# Fitting a helical minibinder to a bacteriocin immunity protein

The binder covers a surface made of helices and their adjoining loops, where nonpolar side chains lie beside exposed backbone and positively charged residues. This surface belongs to a bacteriocin immunity protein from Lactobacillaceae.

Target sequence: MEVSKMNKRASLWSQMDELIKSEELSAEEKKILSDAKTQLNNNVDDEKVAAQLKSRLSFLSIKGSLSATVVPLFTELSRLYLGYGRRGNISIN

Starting binder, 72 residues: PSLEELKKILKALYNIEAIVTSIYTDLMAEAKKAGDDEEFDRNESIMEEILSMLEFLKEKTKKLIEEKEANQ

The two are predicted to dock like this:
Amino acid sequence: MEVSKMNKRASLWSQMDELIKSEELSAEEKKILSDAKTQLNNNVDDEKVAAQLKSRLSFLSIKGSLSATVVPLFTELSRLYLGYGRRGNISIN
Amino acid sequence: PSLEELKKILKALYNIEAIVTSIYTDLMAEAKKAGDDEEFDRNESIMEEILSMLEFLKEKTKKLIEEKEANQ
């Protein structure tokens, strides 16, 4: 894994920390992000944390429940952690 | 369009972004697993093109919202 990608992943998790503090998140979004933060603090592998996080946010996206504020985080998460969130794969048509 | 309508458009653009990202990154992951570099690159290129267009549309919509708010 490239050093640049490692830096972007660290920056992603910092963005998540800032987002958890936002009053714009639903209770469900706060729980989802807080659960991911707790897993990282417990030294769970970041790729496993990302897979669960991507899956849960993808489910909210399908329901139309993903806040605009959270979408940029979801986009970057999905770019940085390919192959995670297969259970959340959605057919639009 | 009203301020409320513009805000709904912006929300919809973010929803489309999330959906596009989910679909194409899953397709990219499948291509990687199959060792199909051409399919991987094709899906990545399409996704990034769509995301770029969405960024443009989001910025235009945000600008319209700002103009509407400034004129209230």

Every structure and outcome here comes from computation, and nothing has been measured. Each variant is made from the working design, the best so far, and its replacements carry forward only if it ranks better.

## Along the first helix

Q: Binder Y14, on helix 1, rests against target A68, V71 and P72. What does Y14W do?

A: It ranks worse. No reliable pose emerges, so contacts cannot explain the cost of the larger ring in this design.

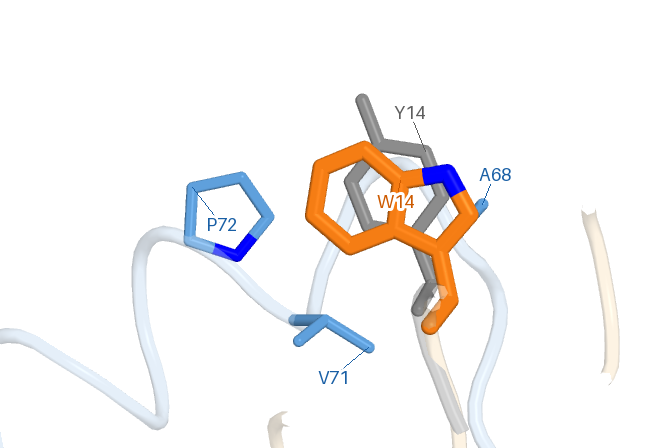
Y14W near target A68, V71 and P72, with the old side chain gray, the new one orange and target residues blue. Throughout, dashed lines are the polar contacts of just the one model drawn; some don't hold up in repeat predictions, and the text doesn't count them.

Q: Binder T25 hydrogen-bonds to target K54 and touches S78 and L82. How does T25N fare?

A: It is predicted to be strongly deleterious, and the binder's placement becomes uncertain. Asparagine can also hydrogen-bond, so threonine's compact shape and methyl group probably matter.

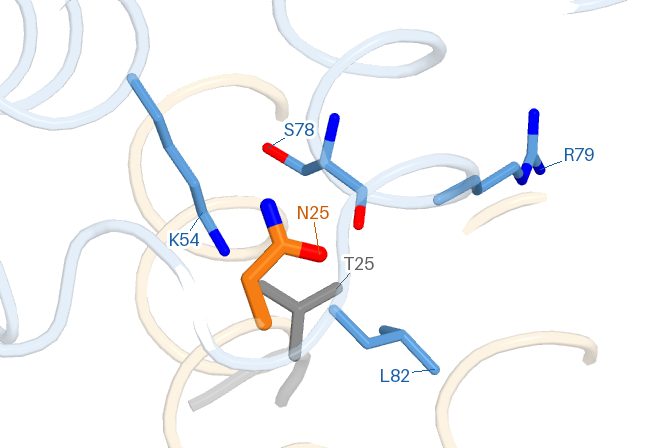
T25N laid onto the earlier pose, beside target K54, S78, R79 and L82.

Q: Binder I23 makes no consistent target contact. What follows from I23V?

A: The replacement is predicted to be neutral. Valine also forms no lasting contact, so trimming a carbon presumably leaves the interface alone.

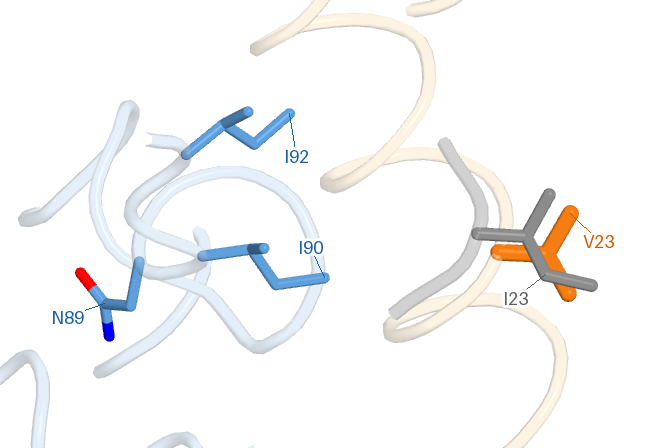
I23V with target N89, I90 and I92.

Q: Binder E17 touches target V71 and hydrogen-bonds to T75, while I50, on binder helix 2, has no regular target partner. How does E17Y/I50S rank?

A: It ranks better and becomes the working design. Y17 lies against target T75, and S50 remains unengaged. Binder N15 gains packing with target G64 and hydrogen bonds to the G64 and S65 backbone, while binder Y14 and A18 lose target P72 and V71, respectively. The helix may settle differently, but neither replacement can be credited alone.

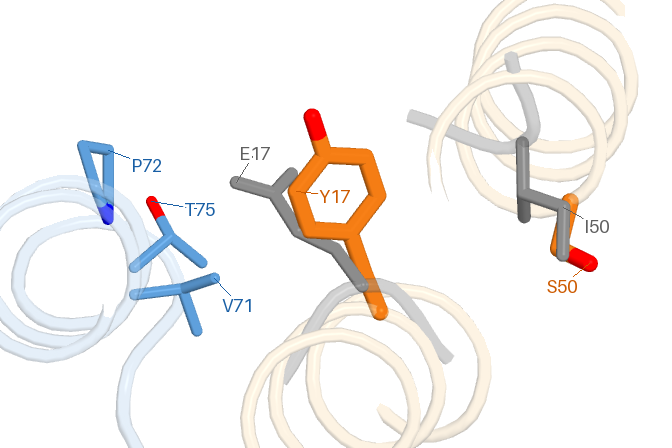
E17Y/I50S with target V71, P72 and T75.

## The target loop and the patch around target F74

Q: Binder N15 hydrogen-bonds to the backbone of target G64, S65 and L66, and binder M28 meets target L82. What happens with N15Y/M28L?

A: The variant ranks far worse and has no dependable pose. Tyrosine probably cannot reproduce the small amide's bonds to the loop, although M28L may contribute.

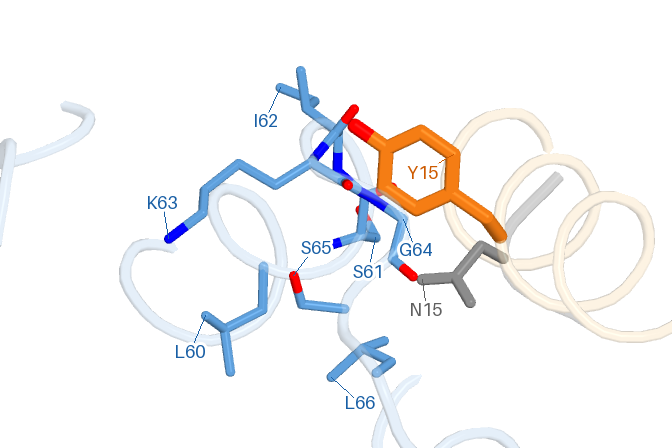
N15Y laid onto the earlier pose, beside target L60 through L66.

Q: Binder A18 sits against target F74, and binder A29 against target L82. What is expected of A18L/A29I?

A: The pair is predicted to be strongly deleterious, with no convincing complex. Both replacements add bulk on the contact face, and either could hold the helix away from the target.

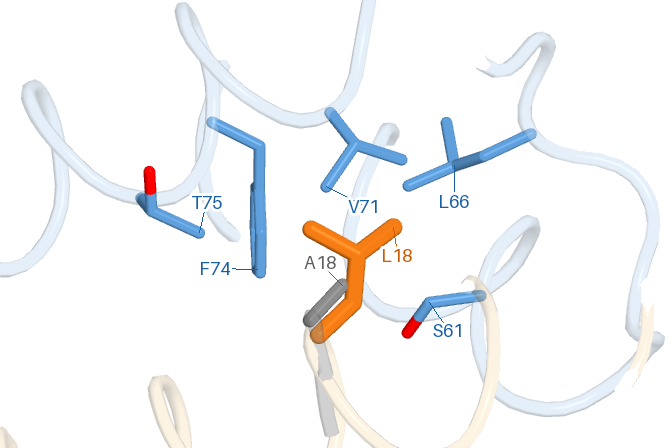
A18L laid onto the earlier pose, among target S61, L66, V71, F74 and T75.

Q: Binder Y14 covers target A68 and V71, while binder K32 grazes target L82. How does Y14E/K32I compare?

A: It ranks far worse, and its placement is unresolved. Exchanging a ring for a charge over nonpolar residues is a plausible cause, though K32I is not tested separately.

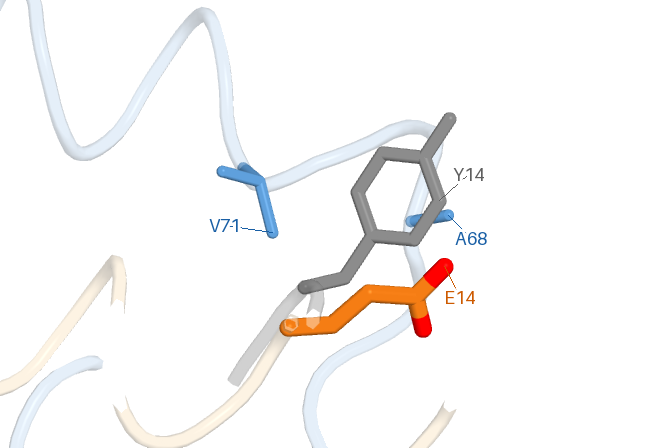
Y14E beside target A68 and V71.

Q: Binder T21 contacts target T75. What does T21V do?

A: It is predicted to be beneficial and joins the working design. V21 touches target F74 as well as T75, binder Y17 reaches target V71, and binder S22 hydrogen-bonds to target S58. Valine swaps a hydroxyl for a methyl at nearly the same size, which likely suits the phenyl ring.

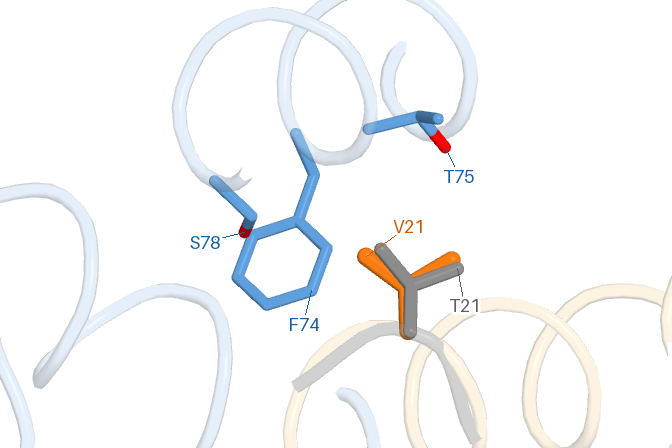
T21V with target F74, T75 and S78.

Q: Binder V21 now lies against target F74 and T75. How does V21I fare?

A: It ranks far worse, without a trustworthy pose. Isoleucine is only one carbon larger, which suggests there is very little spare room.

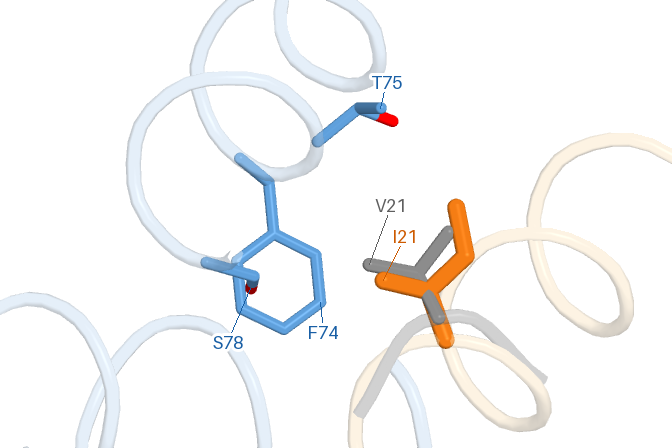
V21I with target F74, T75 and S78.

Q: The methyl of binder A18 meets target F74. What follows from A18F?

A: The replacement is predicted to be strongly deleterious, and no clear arrangement emerges. Aromatic rings can pack well together, but this gap is probably too narrow for another.

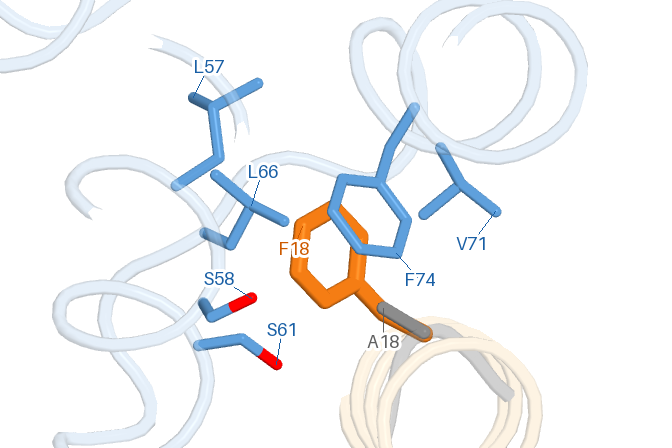
A18F among target L57, S58, S61, L66, V71 and F74.

Q: Binder V21 touches target F74 and T75, while binder S22 touches F74 and hydrogen-bonds to target S58. Where does V21M/S22D rank?

A: It ranks far worse and cannot be placed reliably. Methionine may crowd the site, aspartate may bury a charge beside the ring, or both.

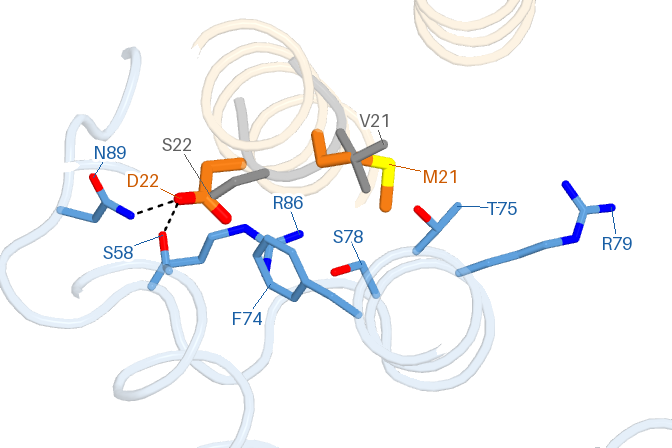
V21M/S22D with target residues including S58, F74, T75 and S78.

Q: Binder A18 still faces target F74. What happens with A18M?

A: This is predicted to be strongly deleterious, with no settled pose. Even a flexible, unbranched chain fares poorly, which points to size as the problem at position 18.

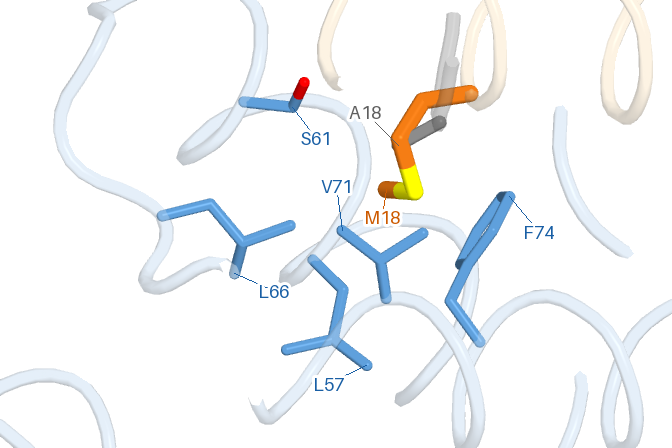
A18M among target L57, S61, L66, V71 and F74.

Q: Binder K11 leans on target S65, and binder N15 bonds to the target backbone from G64 to L66. How does K11S/N15T compare?

A: It ranks far worse, leaving the complex ill-defined. Threonine is polar but may be too short to reach the loop as asparagine does. Shortening K11 could also matter.

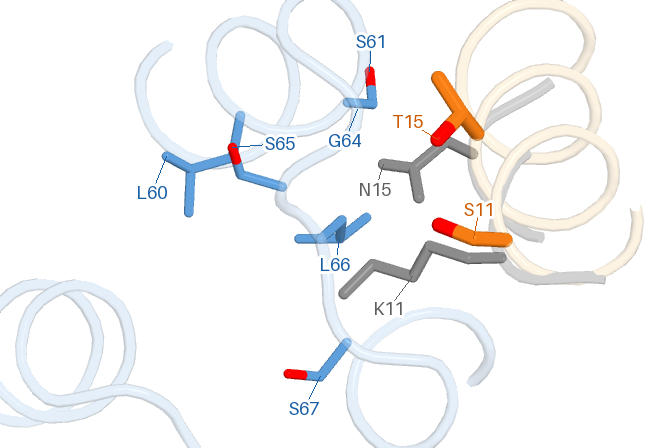
K11S/N15T laid onto the earlier pose, near target L60, S61 and G64 through S67.

Q: Binder V21 contacts target F74 and T75, and M47 on binder helix 2 brushes target R79. What does V21K/M47A do?

A: The pair is predicted to be strongly deleterious and yields no credible pose. A long, charged lysine seems ill suited to a snug, largely nonpolar site, though M47A's share is unknown.

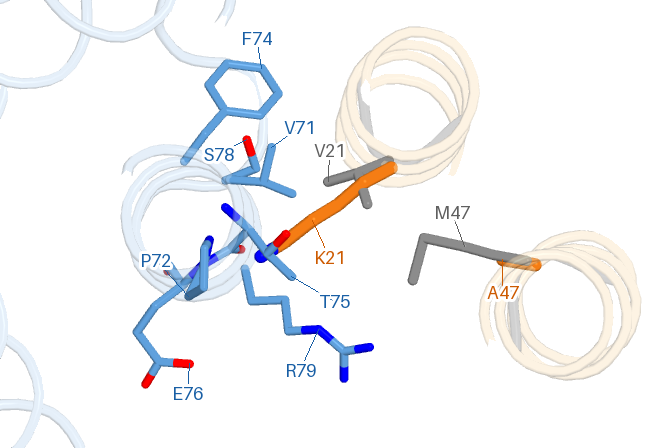
V21K/M47A laid onto the earlier pose, with target residues including F74, T75 and R79.

Q: Binder S22 hydrogen-bonds to target S58 and rests on F74. How does S22G rank?

A: It ranks better and enters the working design. The hydrogen bond disappears and G22 only skims target K54 and F74, but binder I19 gains contact with target I62. Removing the side chain may let the helix sit closer, outweighing glycine's usual cost to helix stability.

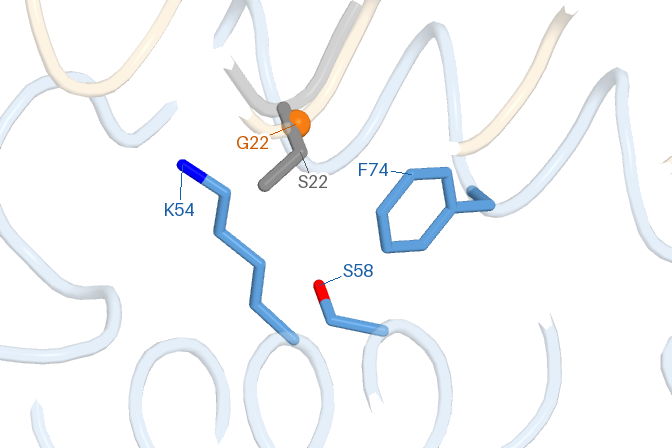
S22G with target K54, S58 and F74.

## The second helix and the interface rim

Q: Binder K58 and K68, on helix 2, have no persistent target contacts. What follows from K58I/K68A?

A: The pair is predicted to be beneficial and is carried forward. Neither new residue engages the target, and binder N15 loses its hydrogen bond to target G64. The contacts do not explain the gain.

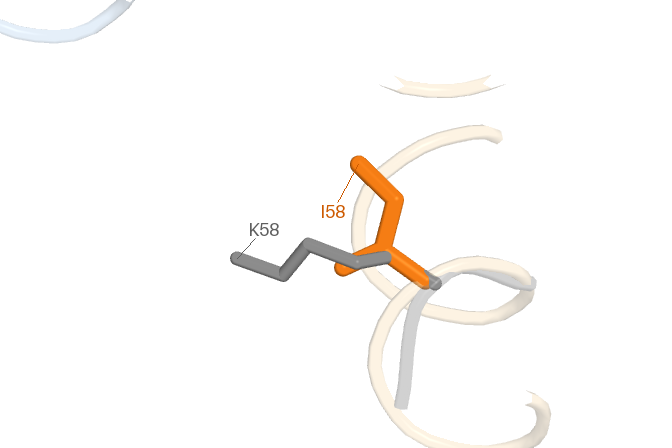
K58I, with no target residue close enough to be drawn.

Q: Binder I19 touches target S61 and I62, while binder K33 lacks a regular target partner. How does I19V/K33M fare?

A: It ranks about the same, so the working design stands. V19 keeps the same partners and M33 finds none, suggesting that either branched side chain serves at position 19.

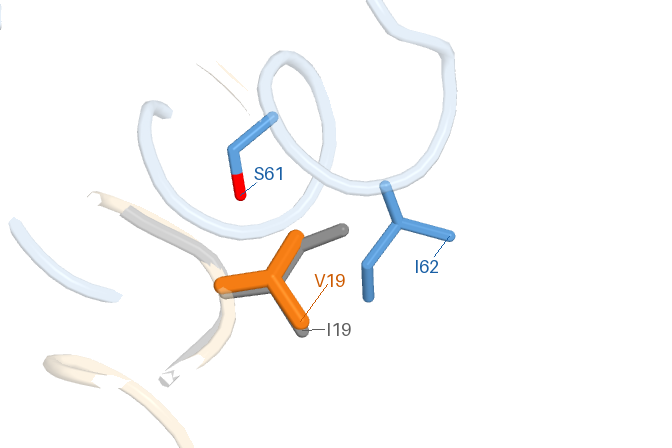
I19V beside target S61 and I62.

Q: Binder K33, near the end of helix 1, still makes no steady contact. What does K33F do?

A: It is predicted to be neutral and is not kept. F33 meets target I90, and binder E30 forms a salt bridge with target R86. These contacts lie near the target's end, which may be too mobile to offer much.

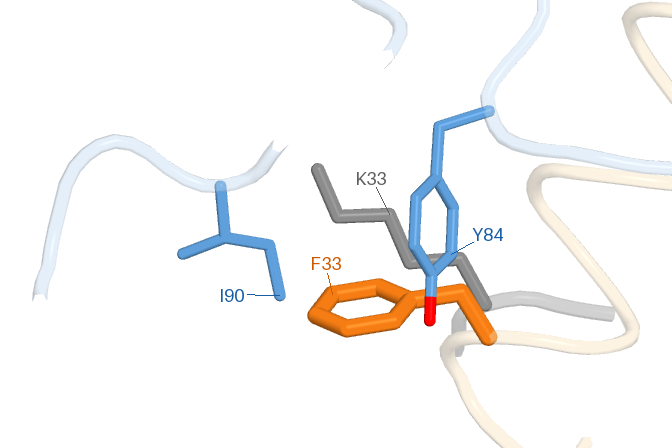
K33F with target Y84 and I90.

Q: Binder Y14 lies on target A68 and V71, and D41 on binder helix 2 just reaches target R87. How does Y14W/D41G compare?

A: It ranks about level, leaving the working design unchanged. W14 keeps tyrosine's partners, and G41 has no lasting contact. Since Y14W ranks worse in the starting design, the intervening replacements may help accommodate it, or D41G may offset a cost.

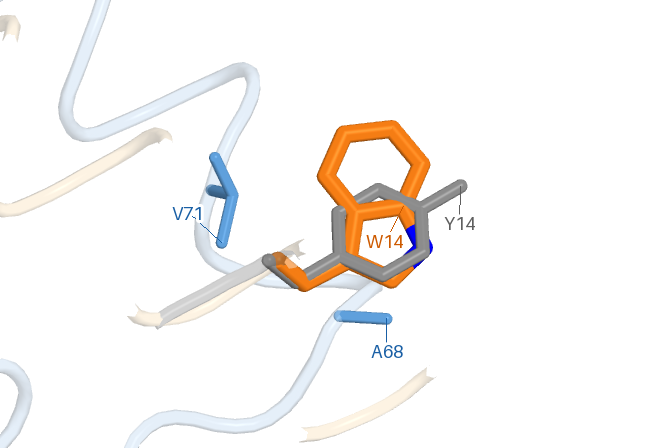
Y14W beside target A68 and V71.

## The whole interface

The best design carries E17Y/T21V/S22G/I50S/K58I/K68A. It ranks far better than the start, and its interface is predicted with confidence.

Final sequence: PSLEELKKILKALYNIYAIVVGIYTDLMAEAKKAGDDEEFDRNESIMEESLSMLEFLIEKTKKLIEEAEANQ

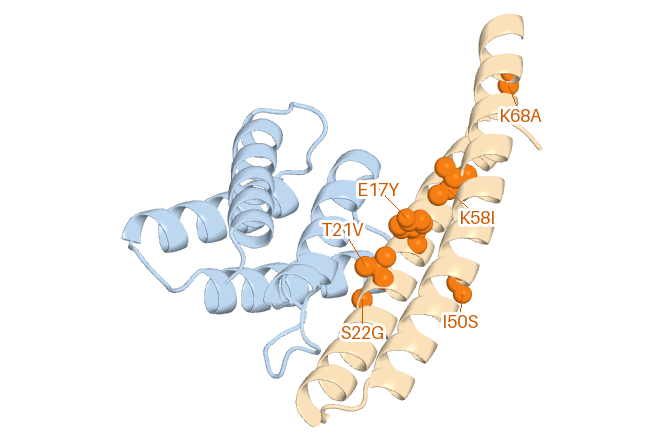
The final complex, with the target pale blue, the binder pale orange and side chains that differ from the start as orange spheres.

The predictions favor a closely fitting helix 1. At one end, aromatic binder residues at 14 and 17 cover target V71, I19 meets target S61 and I62, and the amide of N15 bonds to the backbone of target S65 and L66. In the middle, target F74 is best matched by small residues: alanine at binder position 18, valine at 21 and glycine at 22.

Farther along, binder T25 hydrogen-bonds to target K54 and joins binder M28 and F40 around target L82. Binder D26 and E48 form modelled salt bridges with target K54 and R79, respectively, though no variant tests them.

The predictions most clearly disfavor extra bulk at binder positions 18 and 21, and asparagine at 25. Paired replacements also caution, less certainly, against giving up N15 or placing a negative charge at 14 or 22.